The target was a cyclic di-GMP phosphodiesterase from Gammaproteobacteria.

Target sequence, possibly a single domain of the protein: MFSEFIFCDDAKLNEIEENIWIARNIRHAMEIGELFLVYQPIVDINTRAILGAEALCRWVSAERGIISPLKFITIAEDIGFINELGYQIIKTAMGEFRHFSQRASLKDDFLLHINVSPWQLNEPHFHERFTTIMKENGLKANSLCVEITETVIERINEHFYLNIEQLRKQGVRISIDDFGTGFVKPETFL

Starting binder sequence: RRRERLLELLEFQLRDAEGFVALFPDNDDFDFEIFIFVDDDDDDDVITVAVKITPRDDDDDDR

Co-folded model of the target and the binder:
């Protein structure tokens, strides 16, 4: 008789503990300002011109240091926090974009990319709240791109498609993965 | 081979980050921090170089 051992080493136990800690602490982290945005430039491969930037959320915990965004975003989705976190990210991204776009030499067609989870798009009225924040910051719809994140989507409802349709009608660009969920990292639409 | 690919990716992204910062006027309106993040959960080929942009708030500006 031959059997296979399942071994849970210290690395696996540490991963489970970290996930629990993230779930318990992410809301407080947002409230005390440990979450912030960084901007990854998007560049034309031929001219090297700056075409835009992608807003990326980062978490530096006073207790734990740098927390992997892949881990904390996935956990926020799993525990139902992603909608609240997502609006905070949108508000911060648009506010910061307003400030730096007034001072930087950005091209007229510079495009700010904001990641949005499919779970956020399932919410009724997401497009209205997005548009409200956009208008409060004086931003043009055609300066914004919503990148739908690579989350396994088993529950897409009617609000998902309505929100996308309404954002597109207003001139907000929507970026969708080339090969669907689970295999392809988001690419810049150009 | 893997190390060479990662160094090339890092070099390209650092150039892109520097080009982005260069779009800002040469004054003290913003602080810039370069963030280099390597995610090694399932795919350790992912390097992200990005810029944190922090406005400098001079507290006497009420114009």
């Amino acid at each position: 008789m031959f059997s296979e051992f399942i071994f849970c080493d210290d690395a696996k136990l540490n991963e489970i503990e970290e996930n629990i800690w993230i779930a318990r602490n992410i809301r407080h982290a947002m409230e005390i300002g440990e979450l912030f945005l960084v901007y990854q430039p998007i560049v034309d491969i031929n001219t090297r011109a700056i075409l835009g930037a992608e807003a990326l959320c980062r978490w530096v915990s006073a207790e734990r240091g740098i927390i992997s965004p892949l881990k904390f975003i996935t956990i926020a989705e799993d525990i139902g926090f992603i909608n609240e976190l997502g609006y905070q990210i949108i508000k911060t991204a648009m506010g910061e974009f307003r400030h730096f776009s007034q001072r930087a030499s950005l091209k007229d067609d510079f495009l700010l990319h904001i990641n949005v989870s499919p779970w956020q798009l399932n919410e009724p009225h997401f497009h209205e709240r997005f548009t409200t924040i956009m208008k409060e910051n004086g931003l043009k719809a055609n300066s914004l791109c919503v990148e739908i994140t690579e989350t396994v989507i088993e529950r897409i409802n009617e609000h998902f498609y309505l929100n996308i349709e309404q954002l597109r009608k207003q001139g907000v660009r929507i970026s969708i993965d080339d090969f669907g969920t689970g295999f392809v990292k988001p690419e810049t639409f150009l | 081979r893997r190390r060479e690919r990662l160094l090339e990716l890092l070099e390209f992204q650092l150039r892109d980050a520097e080009g982005f910062v260069a779009l800002f006027p040469d004054n003290d309106d913003f602080d810039f921090e370069i963030f280099i993040f390597v995610d090694d959960d399932d795919d350790d080929d992912v390097i992200t170089v990005a810029v944190k942009i922090t406005p400098r708030d001079d507290d006497d500006d009420d114009r």

Every complex described here was modelled, and every binding outcome is a prediction drawn from those structures rather than a measurement.

The first variant, F24L/P25N/F35I/A50F, was far less likely to bind than the starting design, by the model. Originally, binder F24 had rested on target F100 and A104, binder F35 on target F36 and V38, and binder A50 against the target strand at V38, Y39 and Q40. Binder P25 had only grazed the surface. The variant could not be placed reliably, so its contacts were unknown. A phenyl ring may have been too large for the alanine's site, but the four mutations could not be judged separately. The starting design remained the parent, the sequence on which further mutations were made.

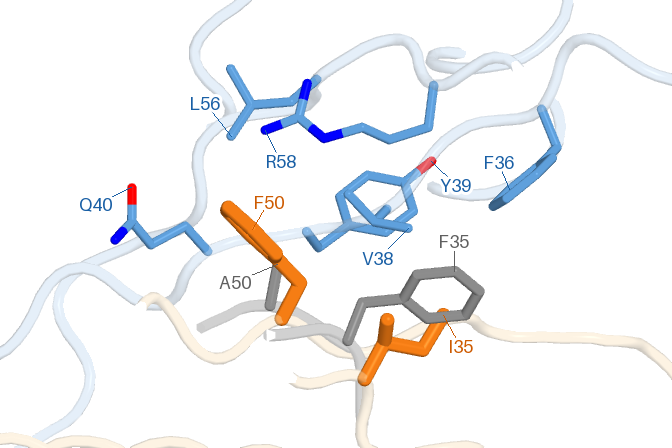
A50F and F35I near target F36, V38, Y39 and Q40, with old side chains in gray, new ones in orange and target residues in blue. Only one of the repeated predictions is pictured each time, with dashes for its possible hydrogen bonds; some don't hold up in repeat predictions, and the text doesn't count them.

D16N/L23I/D41V/D43G left the predicted likelihood of binding about the same. On the binder's helix, N16 kept the contact with target V43 but, being neutral, lost the salt bridge to R48. Binder I23 still touched target I50 and added L106, while the backbone hydrogen bond to S105 disappeared. Among other gains, binder V41 reached target L70 and binder D39 hydrogen-bonded to target S68. Gains and losses may have cancelled, and the parent was kept.

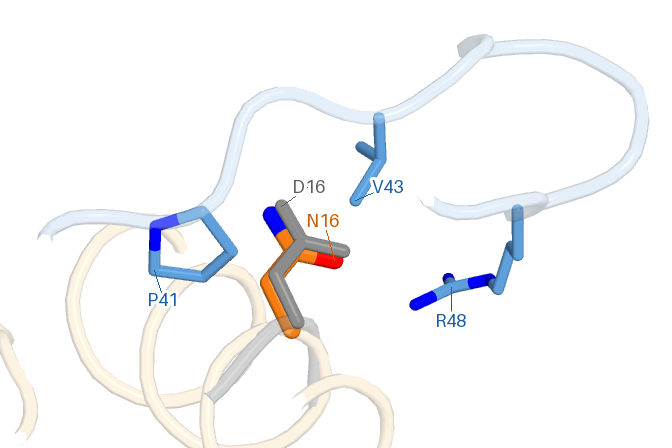
D16N beside target P41, V43 and R48.

With R1S/F37M, the design became more likely to bind, by the model. Binder position 1 had no lasting contact in either form. In the binder's first strand, F37 had lain against target I66, whereas M37 met R58 and P69. A flexible methionine may have followed this surface better than a rigid ring, making it the likelier cause, although it was not tested alone. This variant became the parent.

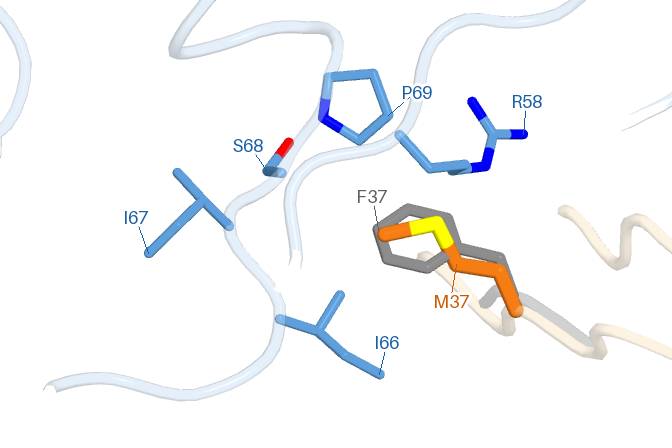
F37M among target R58, I66 and P69.

D16S/T48V made no appreciable difference to the prediction and was not retained. Binder S16 gave up the salt bridge to target R48 and touched P41 instead of V43, while binder F12 came to lie against target V43 and R48. Binder position 48 only skimmed target Q40, L56 and R58, as either threonine or valine. The salt bridge again appeared dispensable.

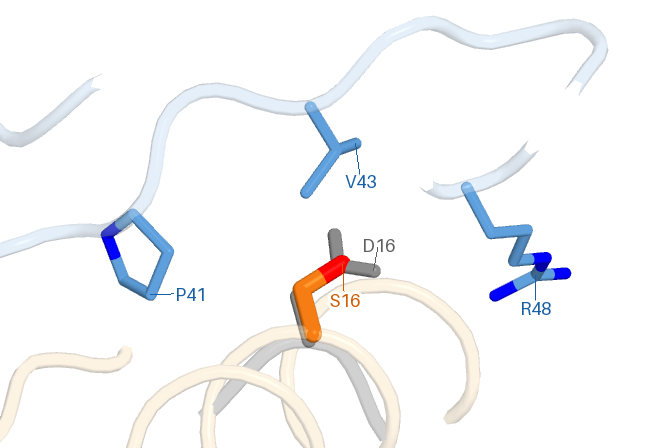
D16S with target P41, V43 and R48.

The model rated L23Q/A50V far less likely to bind, and the parent stood. Binder L23 had made a nonpolar contact with target I50 and a backbone hydrogen bond with S105, but no trustworthy complex emerged to show what replaced them. Glutamine may have been too polar there. Alternatively, the branched valine at binder position 50 may have crowded the target strand, right beside the backbone hydrogen bond between binder V51 and target Y39.

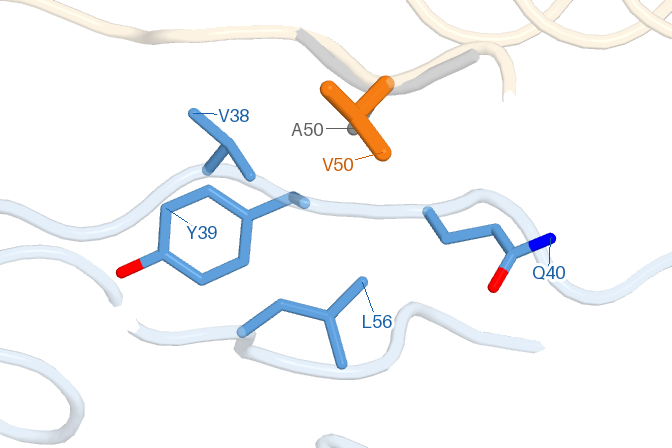
A50V next to target V38, Y39, Q40 and L56.

A50M/K52M, both in the binder's second strand, sharply lowered the predicted chance of binding. In the parent, binder K52 had lain across target F36 and V38, close to the site of binder A50. The variant had no dependable placement and was dropped. Methionine resembles the hydrocarbon stem of lysine but is much longer than alanine, so crowding at position 50 was a plausible cause, though loss of the lysine's charge could also have mattered.

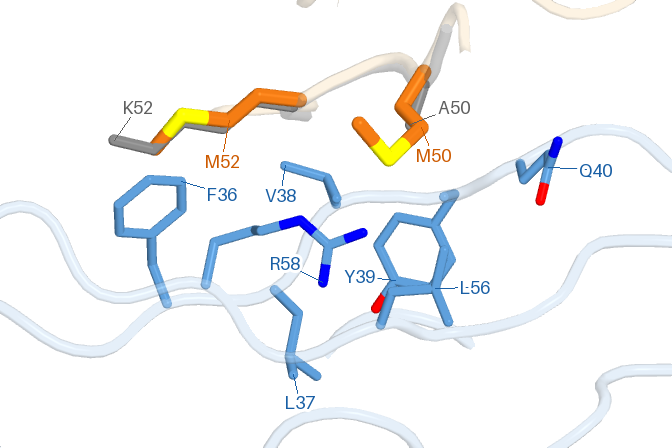
A50M and K52M along target F36, V38, Y39 and Q40.

The variant T48L/A50W was far less likely to bind in the model and was discarded. It enlarged a threonine at the fringe of the interface and put the largest side chain where alanine had met target V38, Y39 and Q40. Its position on the target was uncertain. Phenylalanine, valine, methionine and tryptophan at binder position 50 had now all accompanied large losses. None was tested alone, but together they suggested that the closely paired strands left room for little more than a methyl group.

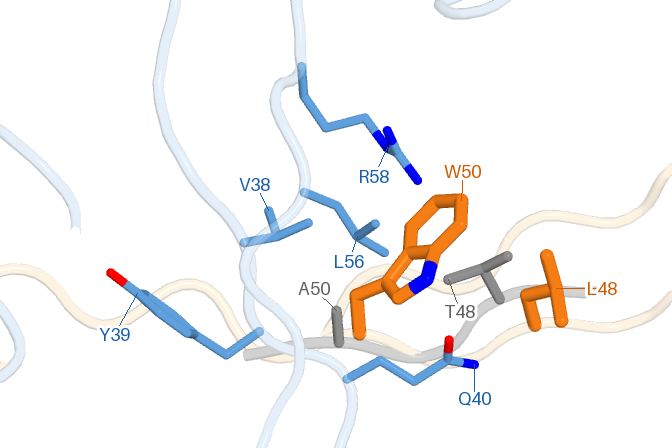
A50W and T48L facing target V38, Y39, Q40, L56 and R58.

For F24H/V49I, predicted binding became much less likely, and neither mutation was kept. Binder V49 had only brushed target Q40 and P41, whereas binder F24 had covered F100 and A104. With no reliable structure, the new contacts could not be read. Histidine retains a ring but is smaller and more polar than phenylalanine, which may have suited this hydrophobic patch poorly.

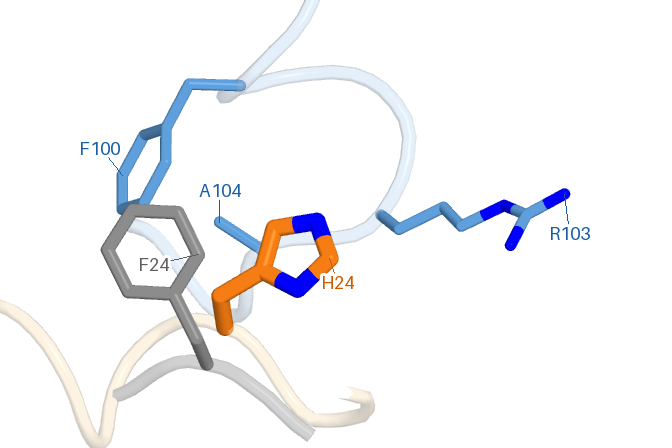
F24H near target F100, R103 and A104.

D16N/G19A/D28G/K52R was more likely to bind than the parent, by the model. Binder A19 settled against target I50, which glycine had scarcely reached. Binder N16 touched target P41 and V43 without the salt bridge to R48, and binder R15 now lay near that like-charged arginine. Binder R52 kept target F36 but lost V38, and position 28 stayed out of contact. Alanine both adds nonpolar surface and favors a helix more than glycine does, an attractive explanation that this variant could not isolate. All four mutations passed into the new parent.

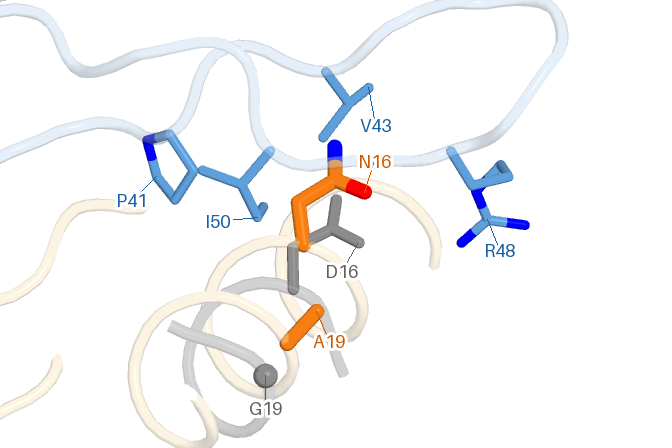
D16N and G19A with target P41, V43, R48 and I50.

F24I/N27T reduced the modelled likelihood of binding and was set aside. Binder I24 held on to target F100 but no longer reached A104, and binder T27 made only glancing contact with target R103. Elsewhere, binder F20 and F35 gained contacts, while binder T48 lost the one it made with target Q40 in this parent. The shorter, branched isoleucine may have covered its patch less fully than the ring.

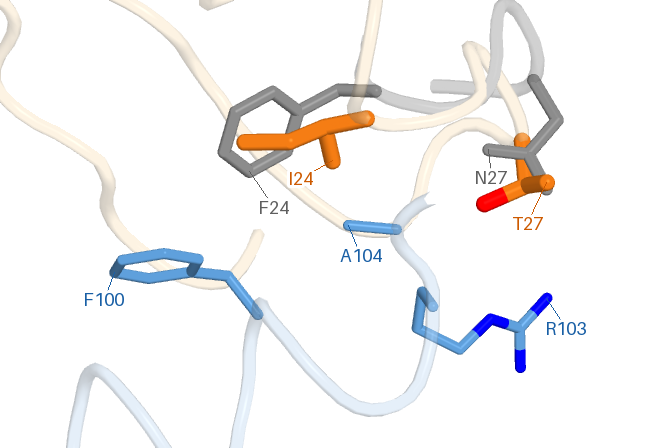
F24I and N27T beside target F100, R103 and A104.

A19L/D29H/V38T/V46E came out less likely to bind in the prediction, leaving the parent unchanged. In a binder loop, D29 had formed a salt bridge with target R103, for which H29 substituted a hydrogen bond and packing. Binder L19 still touched target I50, and binder positions 38 and 46 remained off the interface. Losing the charge pair was a reasonable explanation, although the contact between binder T48 and target Q40 also vanished and the other mutations may have contributed.

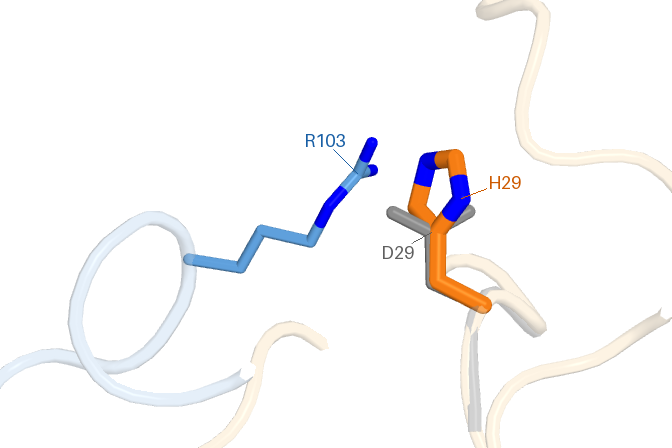
D29H and target R103.

By the model, F12H/A19T/L23H/I53M was less likely to bind, and it was not carried forward. Binder H12 lost the contact that phenylalanine had made with target R48. The other sites kept their partners: binder T19 and H23 both touched target I50, H23 preserved the backbone hydrogen bond to target S105, and binder M53 stayed on target Y39 and F100. Placing more polar side chains against the nonpolar I50 may have been costly even though contact persisted.

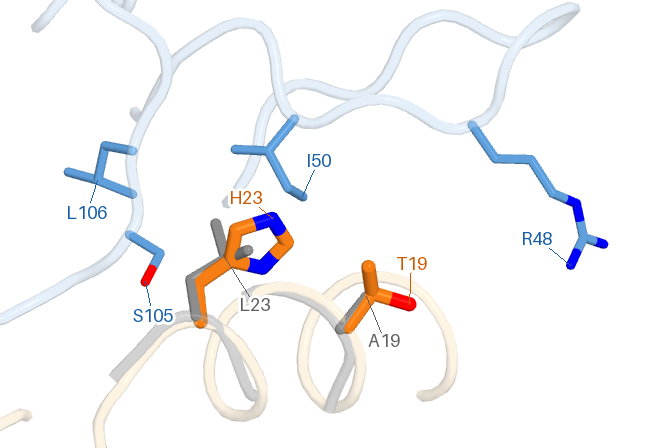
L23H and A19T near target R48, I50, S105 and L106.

Q13A/R15P/A19T/I53V lowered the computed chance of binding, so the parent was retained. Binder A13 could not make the glutamine's hydrogen bond to target Q40, and the shorter binder V53 kept target F100 but lost Y39. Binder T19 remained on target I50. Proline at binder position 15 removed the positive charge near target R48, but it lacks a backbone amide hydrogen and may have disturbed the helix. Any of these costs could have outweighed the relief of repulsion.

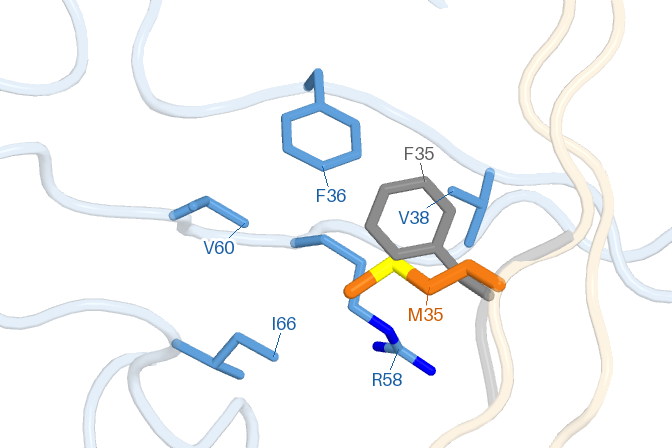
I53V with target Y39 and F100.

The pair F24I/F35M made binding less likely, according to the model, and was dropped. Binder I24 again touched target F100 without A104, and binder T48 again lost target Q40. Binder M35 stayed on target F36 while exchanging V38 for R58. The resemblance to F24I/N27T pointed toward the mutation the two variants shared.

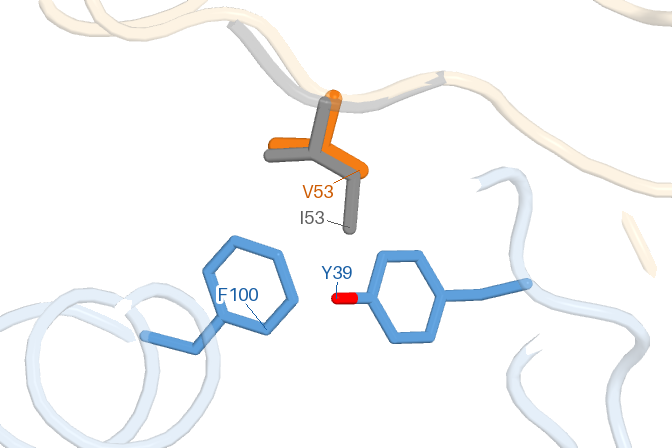
F35M among target F36, V38 and R58.

L10Y/F35M was about as likely to bind as the parent, by the model, and did not replace it. Binder position 10 made no persistent contact before or after. Binder M35 preserved the contacts with target F36 and V38 and added R58. Methionine thus seemed an acceptable substitute at this site, strengthening the inference that F24I had caused the preceding loss.

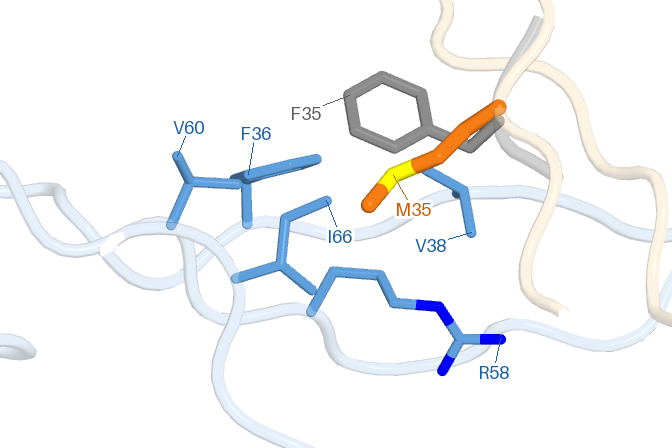
F35M with target F36, V38, R58, V60 and I66.

With R2I/L23F/N27A/F30I, the predicted likelihood of binding fell steeply, and the parent stayed. Binder F23 touched target I50, L106 and F110, but its backbone no longer hydrogen-bonded to S105. Binder F20 also lost target I50, and binder T48 lost target Q40. Binder I30 kept target F100 and R103, while positions 2 and 27 made no contact. The larger ring may have displaced its neighbors, but the contacts did not fully explain so large a loss, since the variant containing L23I had shed the same hydrogen bond without a net penalty.

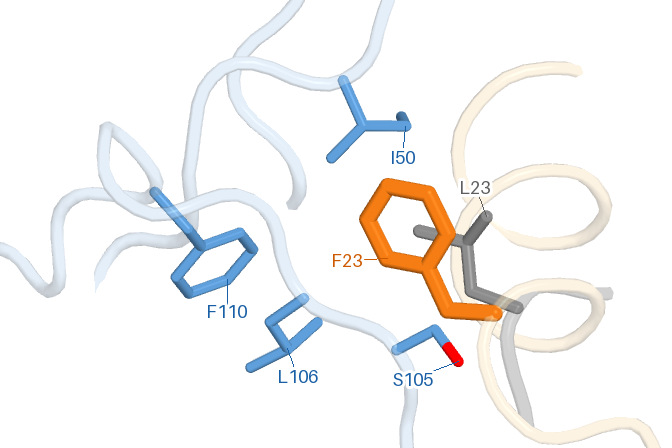
L23F near target I50, S105, L106 and F110.

R2A/D45L left the design about equally likely to bind in the model and was not adopted. Neither binder position held a steady contact with the target before or after mutation, consistent with these two charges mattering little to recognition.

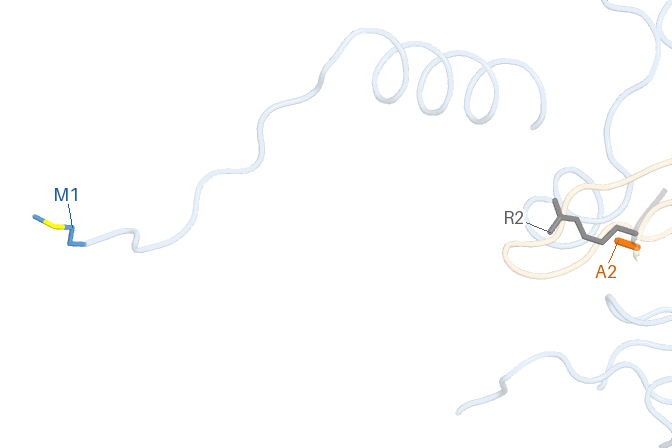
R2A shown with target M1.

F24M/V38I was predicted to be less likely to bind than the parent. Binder M24 retained target F100 and A104 and even reached L106, while binder I38 stayed off the interface. Some other contacts were gained, but binder F30 lost target R103 and binder T48 lost target Q40. The flat, rigid ring of F24 may have supported the surrounding interface in a way that a flexible chain did not. The parent was kept.

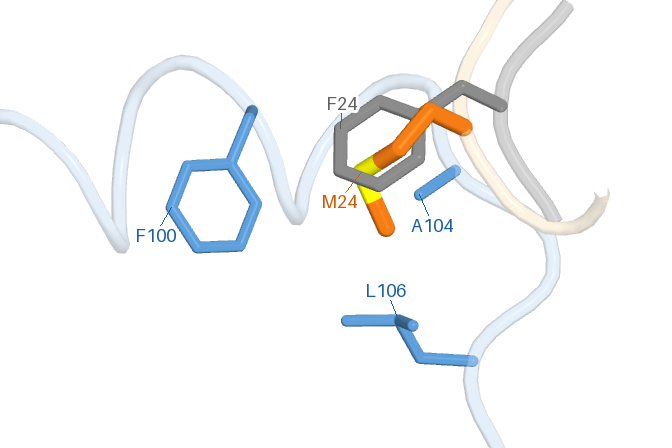
F24M beside target F100, A104 and L106.

The best design overall therefore combined R1S/F37M with D16N/G19A/D28G/K52R. By the model, it was far more likely to bind than the starting design, and its interface was predicted with confidence.

Final binder sequence: SRRERLLELLEFQLRNAEAFVALFPDNGDFDFEIFIMVDDDDDDDVITVAVRITPRDDDDDDR

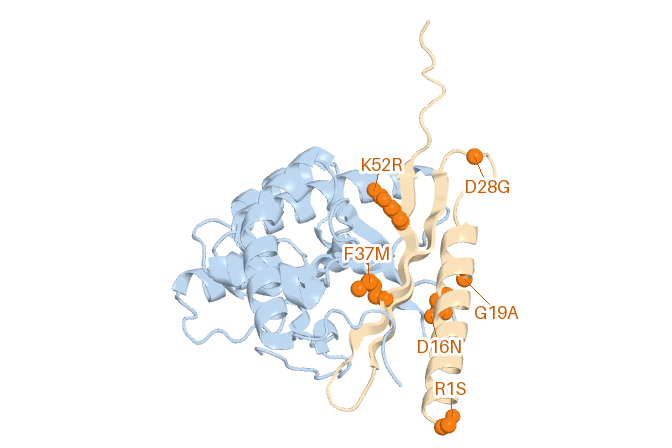
The whole final complex, with the target in pale blue, the binder in pale orange and side chains that differ from the start as orange spheres.

Against this target, the predictions favored a binder strand lying close along target V38 to Q40, with a backbone hydrogen bond from binder V51 to target Y39 and a small alanine at binder position 50. Around it they favored side chains with ample nonpolar surface: binder I53 on target Y39 and F100, phenylalanine or methionine at binder position 35 on target F36 and V38, and binder M37 on target R58, I66 and P69.

On the binder's helix, the favored design placed nonpolar A19, F20 and L23 around target I50, with binder Q13 hydrogen-bonded to target Q40. Binder position 16 needed no negative charge. Beyond the helix, the predictions preferred phenylalanine at binder position 24 over target F100 and A104, accompanied by binder F30 on target F100 and R103 and an acidic binder D29 paired with that arginine.

The predictions argued most consistently against enlarging binder A50 or replacing binder F24. More tentatively, because these mutations came mixed with others, they disfavored polar or aromatic residues at binder position 23, threonine at 19, proline within the helix, a shorter side chain at 53 and loss of the charge at 29.